Designing a nanobody against a YCII-related protein

The target is a YCII-related domain-containing protein from Pseudomonadota, and the sequence may represent just one domain of it.

Target sequence: MLYAVLFTDNLQSASARGRLMPEHLAFLHAHREHIQAAGPLLETSNEQSAGGLWLVEADSADRVLQLVHDDPFWPSGLRESFRILQWRQVFVRDSNGSIA

Starting nanobody: EVQLLESGGGLVQPGGSLRLSCAASGRTSSDIDMGWFRQAPGKGREFVATITSVRETTYYGDSVKGRFTISRDNSKNTAYLQMNSLRAEDTAVYYCAAQDPYYAPRFTPESYDYWGQGTQVTVSS

Computed backbone of the complex, before any changes:
Amino acid sequence: MLYAVLFTDNLQSASARGRLMPEHLAFLHAHREHIQAAGPLLETSNEQSAGGLWLVEADSADRVLQLVHDDPFWPSGLRESFRILQWRQVFVRDSNGSIA
Amino acid sequence: EVQLLESGGGLVQPGGSLRLSCAASGRTSSDIDMGWFRQAPGKGREFVATITSVRETTYYGDSVKGRFTISRDNSKNTAYLQMNSLRAEDTAVYYCAAQDPYYAPRFTPESYDYWGQGTQVTVSS
């Protein structure tokens, strides 16, 4: 089942991001069978940080919740908030042009 | 649907201790974030404590930090609030509350979806 996780970041913690980035990237890599994509969001108008987004494949929302809590960015306080949403894809472009 | 039932309120002397319980039904306590709010006469509901379903991370209001401890026993679908070093200003109706764990914990009454009926705690000499 596919989930989207929306994060907002604590702006007062920006300096800690560089210190924790290696552990964060190692965490993402270790869980790559679930975390299909992850990255920062930016404001379109000025490219300032606007939080983050994950795309997660998991058997349950509880598995996604465990991943959020296990990411170094969460217990460190870099994330201000999160919201776990089920993503029901109505349209997905076929990567090879096939219709299932 | 979650139903919450508080117990353990009562009269206690200043400096005393009391333990509140909140039994959950309808969902297991491991599936929800559980917490406590309190309301003194003429005041709004004040955040007291919350414990997350995952990792059992705890959060406390500034006025109770160091004196109160929230915990949970998922085998009993129950959250507990251990209140030590009680003061007159802790006198209030204490409400158990719960919220969906798929959001980060929030500390305002509006962010909580389920509420108990409340239990009175009175700290009086």
């Amino acid at each position: 089942m596919l989930y989207a996780v929306l994060f907002t970041d604590n702006l007062q913690s920006a300096s800690a991001r560089g210190r924790l980035m290696p552990e964060h990237l190692a965490f993402l890599h270790a869980h790559r069978e679930h975390i299909q994509a992850a990255g920062p969001l930016l404001e379109t108008s000025n490219e300032q940080s606007a939080g983050g987004l994950w795309l997660v494949e998991a058997d349950s929302a509880d598995r996604v919740l465990q991943l959020v809590h296990d990411d170094p960015f969460w217990p460190s306080g870099l994330r201000e908030s999160f919201r776990i949403l089920q993503w029901r894809q109505v349209f997905v472009r076929d990567s090879n042009g096939s219709i299932a | 649907e979650v139903q919450l039932l508080e117990s353990g309120g009562g009269l206690v002397q200043p400096g005393g201790s009391l333990r509140l319980s909140c039994a959950a039904s309808g969902r297991t306590s491991s599936d929800i974030d559980m917490g406590w709010f309190r309301q003194a006469p003429g005041k709004g509901r004040e955040f007291v404590a919350t414990i997350t379903s995952v990792r059992e991370t705890t959060y406390y209001g500034d006025s109770v930090k160091g004196r109160f401890t929230i915990s949970r026993d998922n085998s009993k679908n129950t959250a507990y609030l251990q209140m030590n070093s009680l003061r007159a200003e802790d006198t209030a109706v204490y409400y158990c509350a719960a919220q969906d764990p798929y959001y980060a914990p929030r500390f305002t009454p509006e962010s909580y979806d389920y509420w108990g009926q409340g239990t009175q705690v009175t700290v009086s000499s």

Numbering runs sequentially along each chain and follows no antibody scheme. The site combines a helical surface of the target, including D62, L65, H69, D70 and W74, with a strand running from E80 to I84. All structures and outcomes here are computational predictions, untested by experiment.

In the starting model, the nanobody's CDR2 residues V54 and R55 sit against the helical surface, while CDR3 residues 101 to 104 span helix and strand. Each variant is built from, and compared with, the reference, meaning the best design so far. Mutations are always in the binder and are carried forward only when a variant becomes the reference.

We begin with P101->G and Y103->K in CDR3. Predicted affinity decreases sharply. In the reference, P101 rests on target L65, and Y103 lies against target R83 and hydrogen bonds to it. The variant has no reliable pose. Glycine may loosen the loop, and lysine brings a positive charge toward arginine, but the two effects cannot be separated.

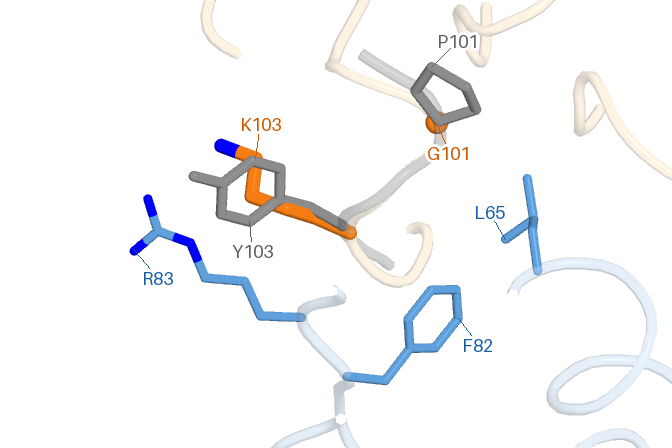
P101->G and Y103->K near target L65, F82 and R83, with old side chains in gray, new ones in orange and target residues in blue. Throughout, dashed lines are the polar contacts of just the one model drawn; the text follows the consensus of the predictions, so the two can differ.

With Y102->D and Y103->A, there is a large decrease in predicted affinity. Binder Y102 lies against target A61, D62, L65 and I84, hydrogen bonding to D62 and pairing its backbone with that of I84. The model cannot place the variant with confidence. Aspartate would offer little nonpolar surface and face the like charge of D62, while alanine would give up the hydrogen bond to target R83.

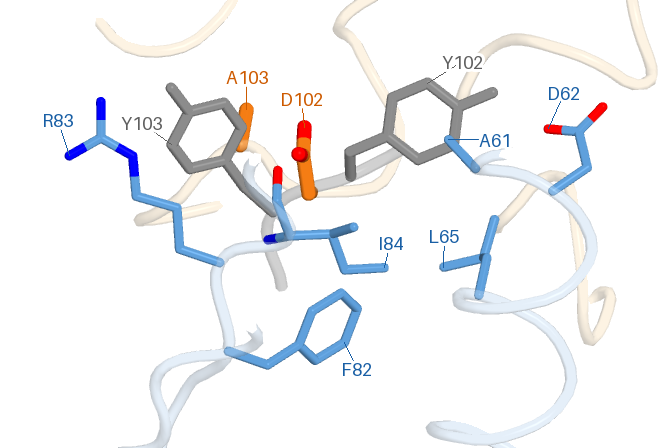
Y102->D and Y103->A laid onto the reference pose, near target D62, L65, R83 and I84.

The single mutation P105->L decreases predicted affinity greatly. This CDR3 proline only grazes target W74, so its contacts do not explain why the pose becomes uncertain. One possibility is that leucine is too bulky for this part of the loop.

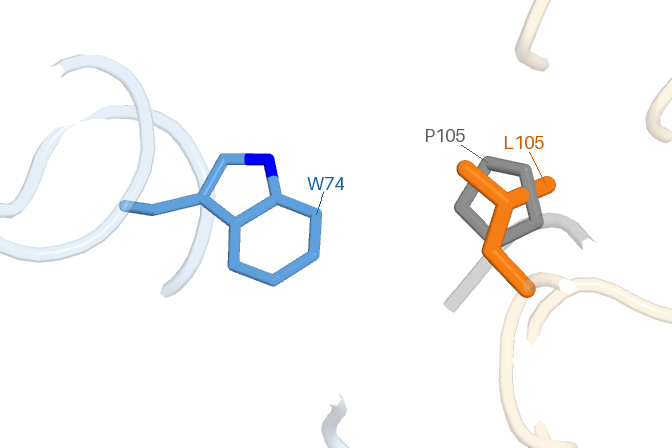
P105->L laid onto the reference pose, beside target W74.

Combining D100->S with Y103->D leaves predicted affinity about the same. Neither residue at CDR3 position 100 makes a lasting target contact. D103 stays against target R83 and replaces the tyrosine's hydrogen bond with a salt bridge. Meanwhile, binder P105 takes over from A104 against target W74 and S81, and binder V54 leaves target Q66. The gains and losses may cancel.

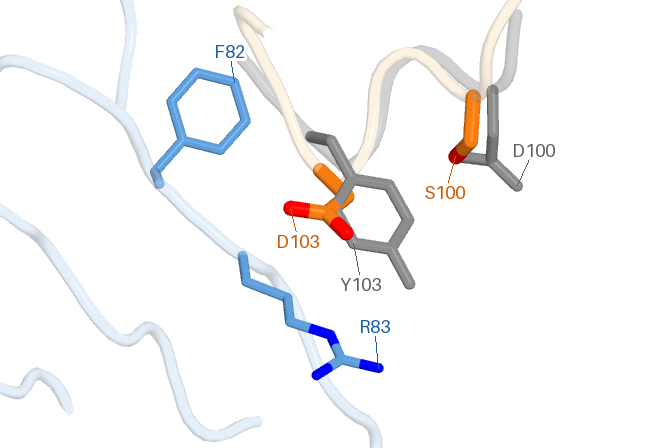
D100->S and Y103->D, with target F82 and R83.

Next come T52->S in CDR2 and P101->K in CDR3, and predicted affinity increases. Serine, like threonine, only brushes target H69. K101 keeps the contact with target L65 and adds a salt bridge to target D62. Lysine suits such a spot, since its hydrocarbon stem can lie on a leucine while its tip reaches an acid.

The pose also shifts. Binder R106 now lies against target W74 and hydrogen bonds to the backbone of W74 and R79. Binder D31 moves away from the like charge of target D62, while V54 and R55 lose contact with target Q66 and H69, respectively. Either mutation could contribute, and both enter the new reference.

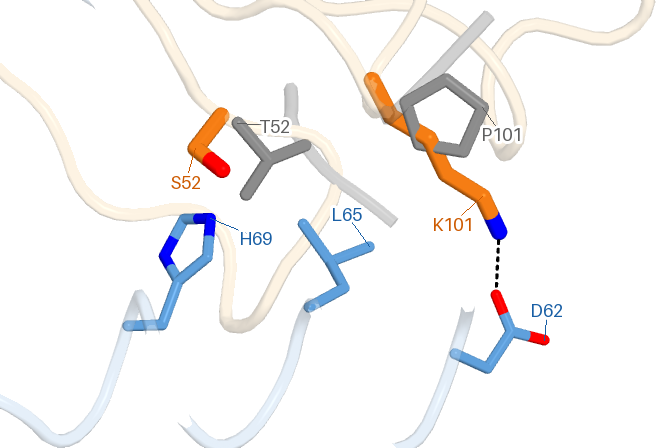
T52->S and P101->K, with target D62, L65 and H69.

Predicted affinity decreases steeply with K101->P and Y102->D. No dependable pose emerges. Proline cannot keep the lysine's salt bridge to target D62, but the starting design had a proline here and still docked. Suspicion therefore falls mainly on the aspartate, which again replaces the ring lying between target helix and strand with a small acid.

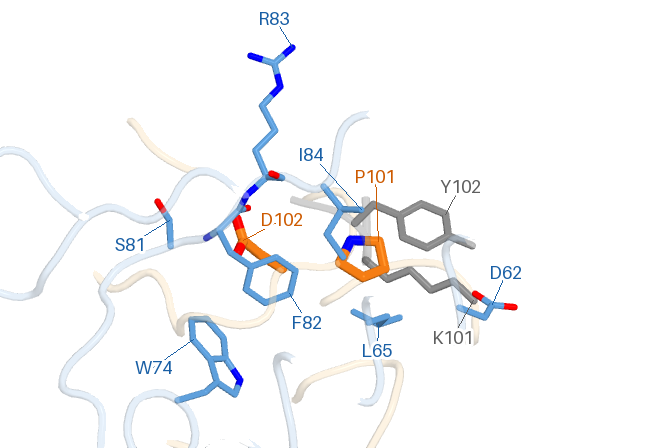
K101->P and Y102->D laid onto the reference pose, near target D62, L65 and I84.

F107->R, in CDR3, increases predicted affinity. The phenylalanine lies against target N10 and E80, with a backbone hydrogen bond to E80. Arginine loses N10, keeps the E80 contacts and adds a salt bridge to that residue. As the only mutation, it earns the credit, although the gain could come from the new charge pair or from removing a bulky ring from polar surroundings. This variant becomes the reference.

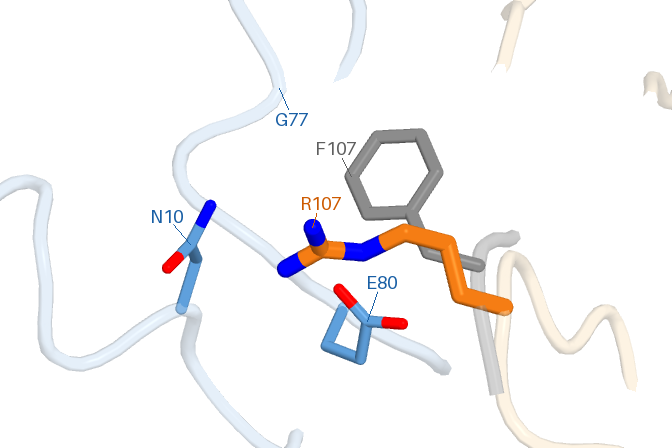
F107->R, with target N10, G77 and E80.

Pairing Y103->D with P105->A brings an increase in predicted affinity. Y103, which in this reference rests on target R83 and L85, gives way to an aspartate that touches R83 and forms a salt bridge with it. A105, like the proline, hardly meets target E80 and S81. Elsewhere, binder T57 gains a hydrogen bond to target H69 and a contact with P75, while binder A104 leaves target W74.

Y103->D brought no gain alongside D100->S, so the benefit may depend on the alanine or on the shifted pose. Both mutations are carried into the new reference.

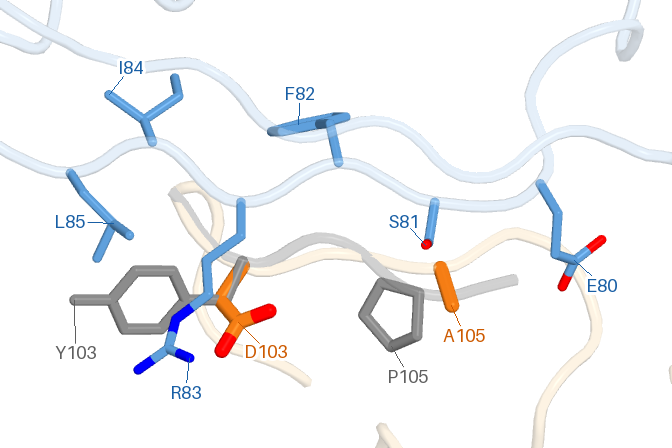
Y103->D and P105->A along the target strand, including E80, S81, R83 and L85.

For R55->Y with Y102->A, the decrease in predicted affinity is large. In the current reference, CDR2 residue R55 lies along target Q66 and H69 and forms a salt bridge with D70. Tyrosine cannot supply that charge, and alanine at 102 removes the ring that covers target L65 and I84. Either loss could explain why the model finds no convincing pose.

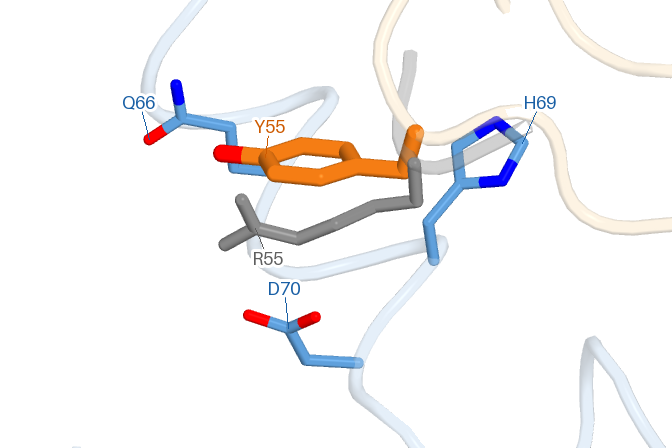
R55->Y laid onto the reference pose, near target Q66, H69 and D70.

R55->K together with R107->L decreases predicted affinity. K55 preserves the salt bridge to target D70 but no longer lies against Q66 and H69. L107 touches target E80 and keeps the backbone hydrogen bond, without the salt bridge, and binder R106 stops resting on E80. Keeping the charge at 55 thus does not preserve all of arginine's contacts, though the cost cannot be assigned to one mutation.

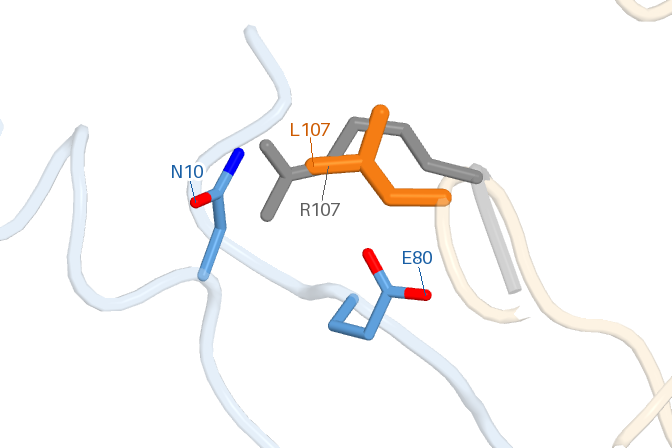
R107->L, with target N10 and E80.

Under R106->E alone, predicted affinity decreases drastically. This CDR3 arginine lies against target W74 and E80, donates a hydrogen bond to the W74 backbone, and pairs its own backbone with that of E80. The variant has no trustworthy pose. Glutamate cannot donate that side-chain hydrogen bond and would bring negative charge near E80, which plausibly explains the result.

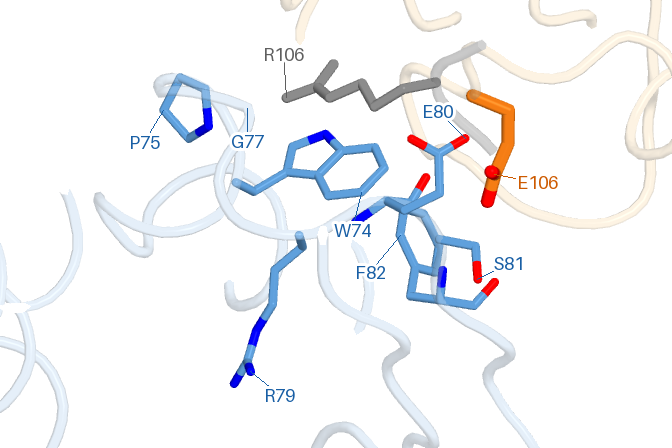
R106->E laid onto the reference pose, near target W74, R79 and E80.

The CDR2 mutations V54->L and Y59->P decrease predicted affinity. Valine fits against target L65, Q66 and H69, whereas the larger leucine touches only H69. Proline loses the tyrosine's contact with target G77. Binder T57 also lets go of target H69 and P75, and the salt bridge from binder R107 to target E80 disappears. Losses this widespread suggest that CDR2 sits differently, and a larger hydrophobic side chain need not mean more contact.

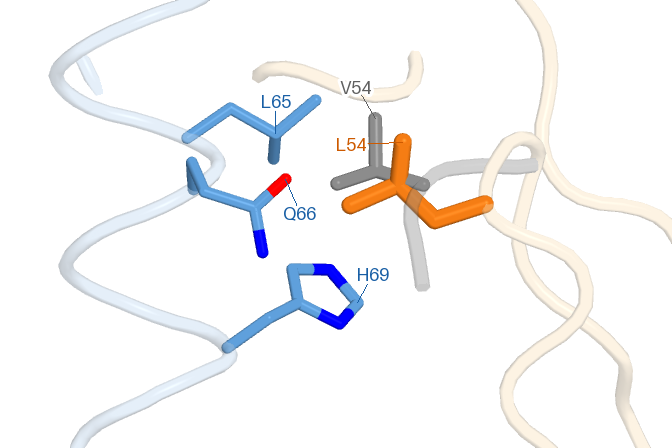
V54->L, with target L65, Q66 and H69.

Y102->R produces a large decrease in predicted affinity. Arginine might seem a natural partner for target D62, yet the variant cannot be positioned reliably. The tyrosine also lies on target A61, L65 and I84, and a flexible, charged side chain probably fits that nonpolar patch poorly. Here the effect of position 102 is isolated.

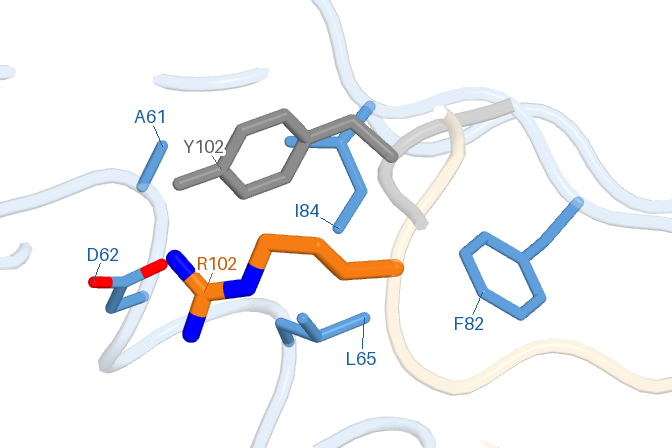
Y102->R laid onto the reference pose, near target A61, D62, L65 and I84.

Predicted affinity is essentially unchanged by D103->E with R107->K. Glutamate keeps both the contact and the salt bridge with target R83, so either acid can reach it. K107 retains the backbone hydrogen bond to target E80 but makes no salt bridge. That charge pair appears dispensable, at least alongside E103. The reference stays as it is.

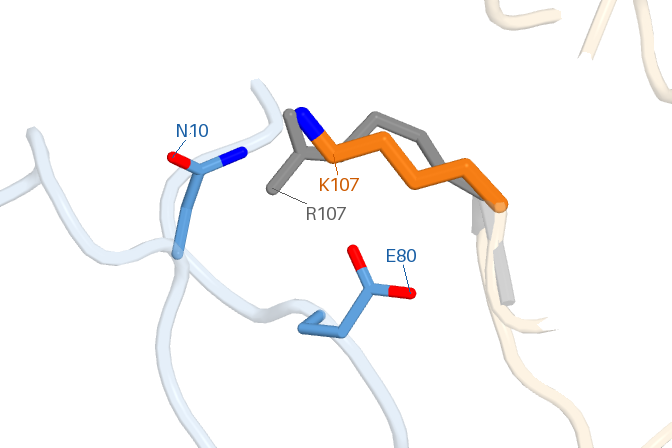
R107->K, with target N10 and E80.

When Y59->L accompanies R106->D, predicted affinity decreases severely. The model settles on no clear pose. Binder Y59 normally touches target G77, and replacing it may matter. However, aspartate at 106 shares the chemistry of the glutamate tried there: it has no side-chain donor for the backbone of target W74 and carries the same charge as target E80.

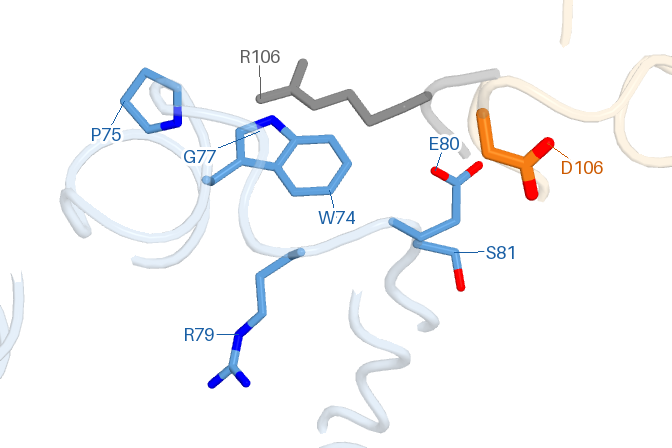
R106->D laid onto the reference pose, near target W74, R79 and E80.

S29->F in CDR1, combined with R107->T, gives a much decreased predicted affinity. S29 has no persistent target contact, and the salt bridge from R107 to target E80 has already been lost once without evident cost. The contacts therefore do not explain the lack of a credible pose. Either mutation might disturb the shape of a loop.

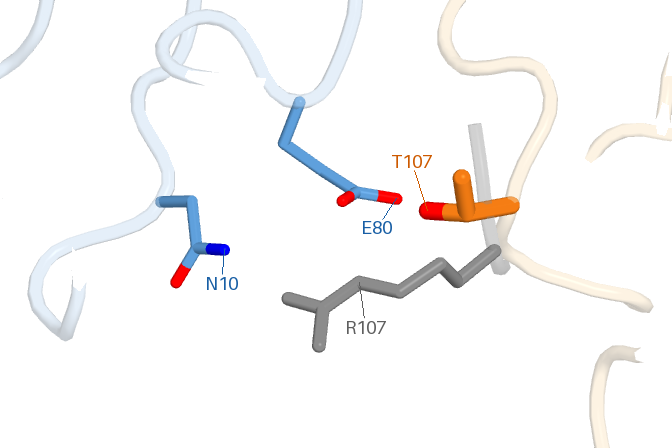
R107->T laid onto the reference pose, near target N10 and E80.

With D103->E and R107->I, predicted affinity holds roughly steady. E103 again pairs with target R83. Isoleucine cannot form a salt bridge, but its backbone still hydrogen bonds to target E80. Since lysine and isoleucine fare alike in this background, positive charge at 107 seems unnecessary here. The reference is retained.

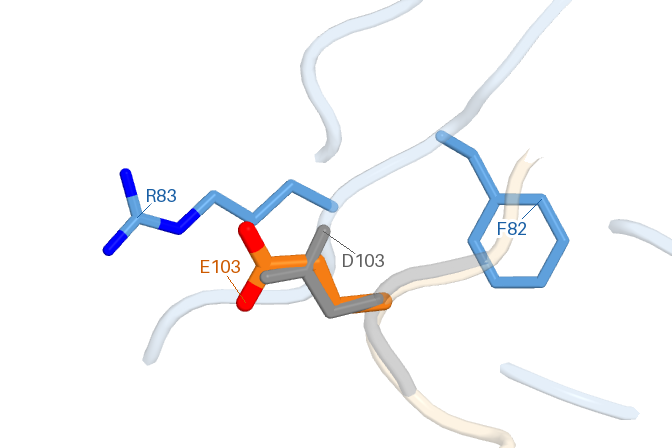
D103->E, with target F82 and R83.

A decrease in predicted affinity follows D103->A and R106->I. Alanine still touches target R83 but loses the salt bridge. Isoleucine stays against target W74 while losing the hydrogen bond to its backbone and the contacts with E80. Binder R107 loses its backbone bond to target E80, and binder T57 leaves target H69 and P75, although binder Y59 gains a hydrogen bond to target W74. A pose survives, which suggests that a neutral residue at 106 is less disruptive than an acid.

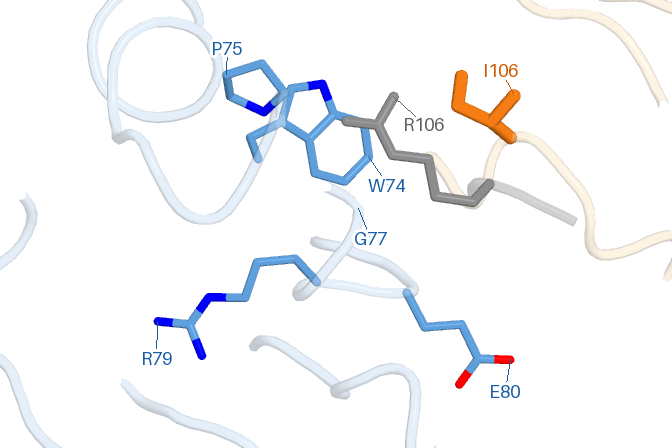
R106->I, with target W74, R79 and E80.

Y102->W with D103->W decreases predicted affinity by a wide margin. The pose is again unresolved. Tryptophan at 102 is aromatic, but it is larger than tyrosine and lacks the hydroxyl suited to target D62. At 103 it removes the acid facing target R83. Adjacent bulky rings may crowd the interface, though neither is tested alone.

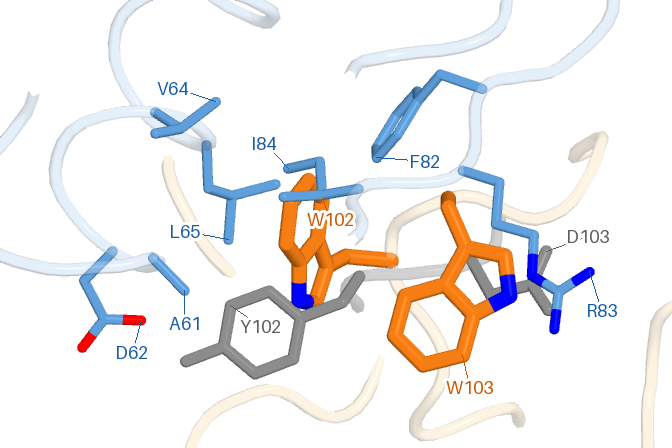
Y102->W and D103->W laid onto the reference pose, near target D62, L65, R83 and I84.

The best design overall carries T52->S, P101->K, Y103->D, P105->A and F107->R. Its predicted affinity is far higher than that of the starting nanobody, and its interface is modelled with confidence.

Final nanobody: EVQLLESGGGLVQPGGSLRLSCAASGRTSSDIDMGWFRQAPGKGREFVATISSVRETTYYGDSVKGRFTISRDNSKNTAYLQMNSLRAEDTAVYYCAAQDKYDAARRTPESYDYWGQGTQVTVSS

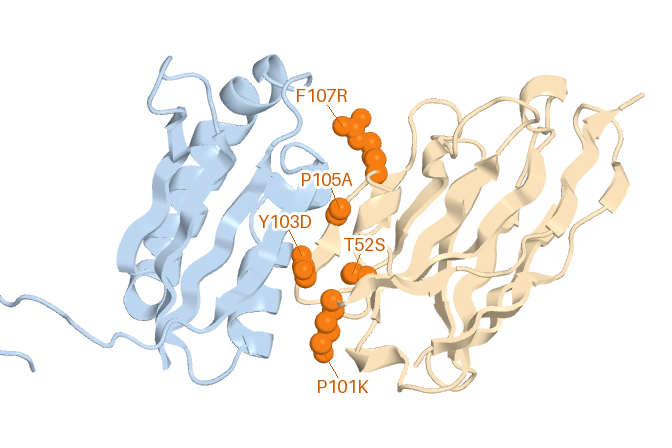
The final complex, with the target in pale blue, the binder in pale orange and side chains that differ from the start as orange spheres.

For this target, the predictions favor a CDR3 that follows the exposed strand. Binder Y102, A104 and R106 pair their backbones with target I84, F82 and E80, respectively, and binder R107 and T108 add hydrogen bonds to E80. The clearest side-chain preferences are tyrosine at 102, covering the nonpolar patch while bonding to target D62, and arginine at 106, lying on target W74 and bonding to its backbone.

Around these, the favored design has lysine at 101 facing target D62, an acid at 103 facing target R83, and a small residue at 105, although these were introduced in pairs of mutations. Arginine is favored over phenylalanine at 107, where lysine and isoleucine are also tolerated alongside E103. In CDR2, the predictions support keeping V54 against the target helix, R55 paired with target D70, T57 bonded to target H69 and Y59 against target G77. They argue against replacing Y102, placing an acid at 106, or putting leucine at 105.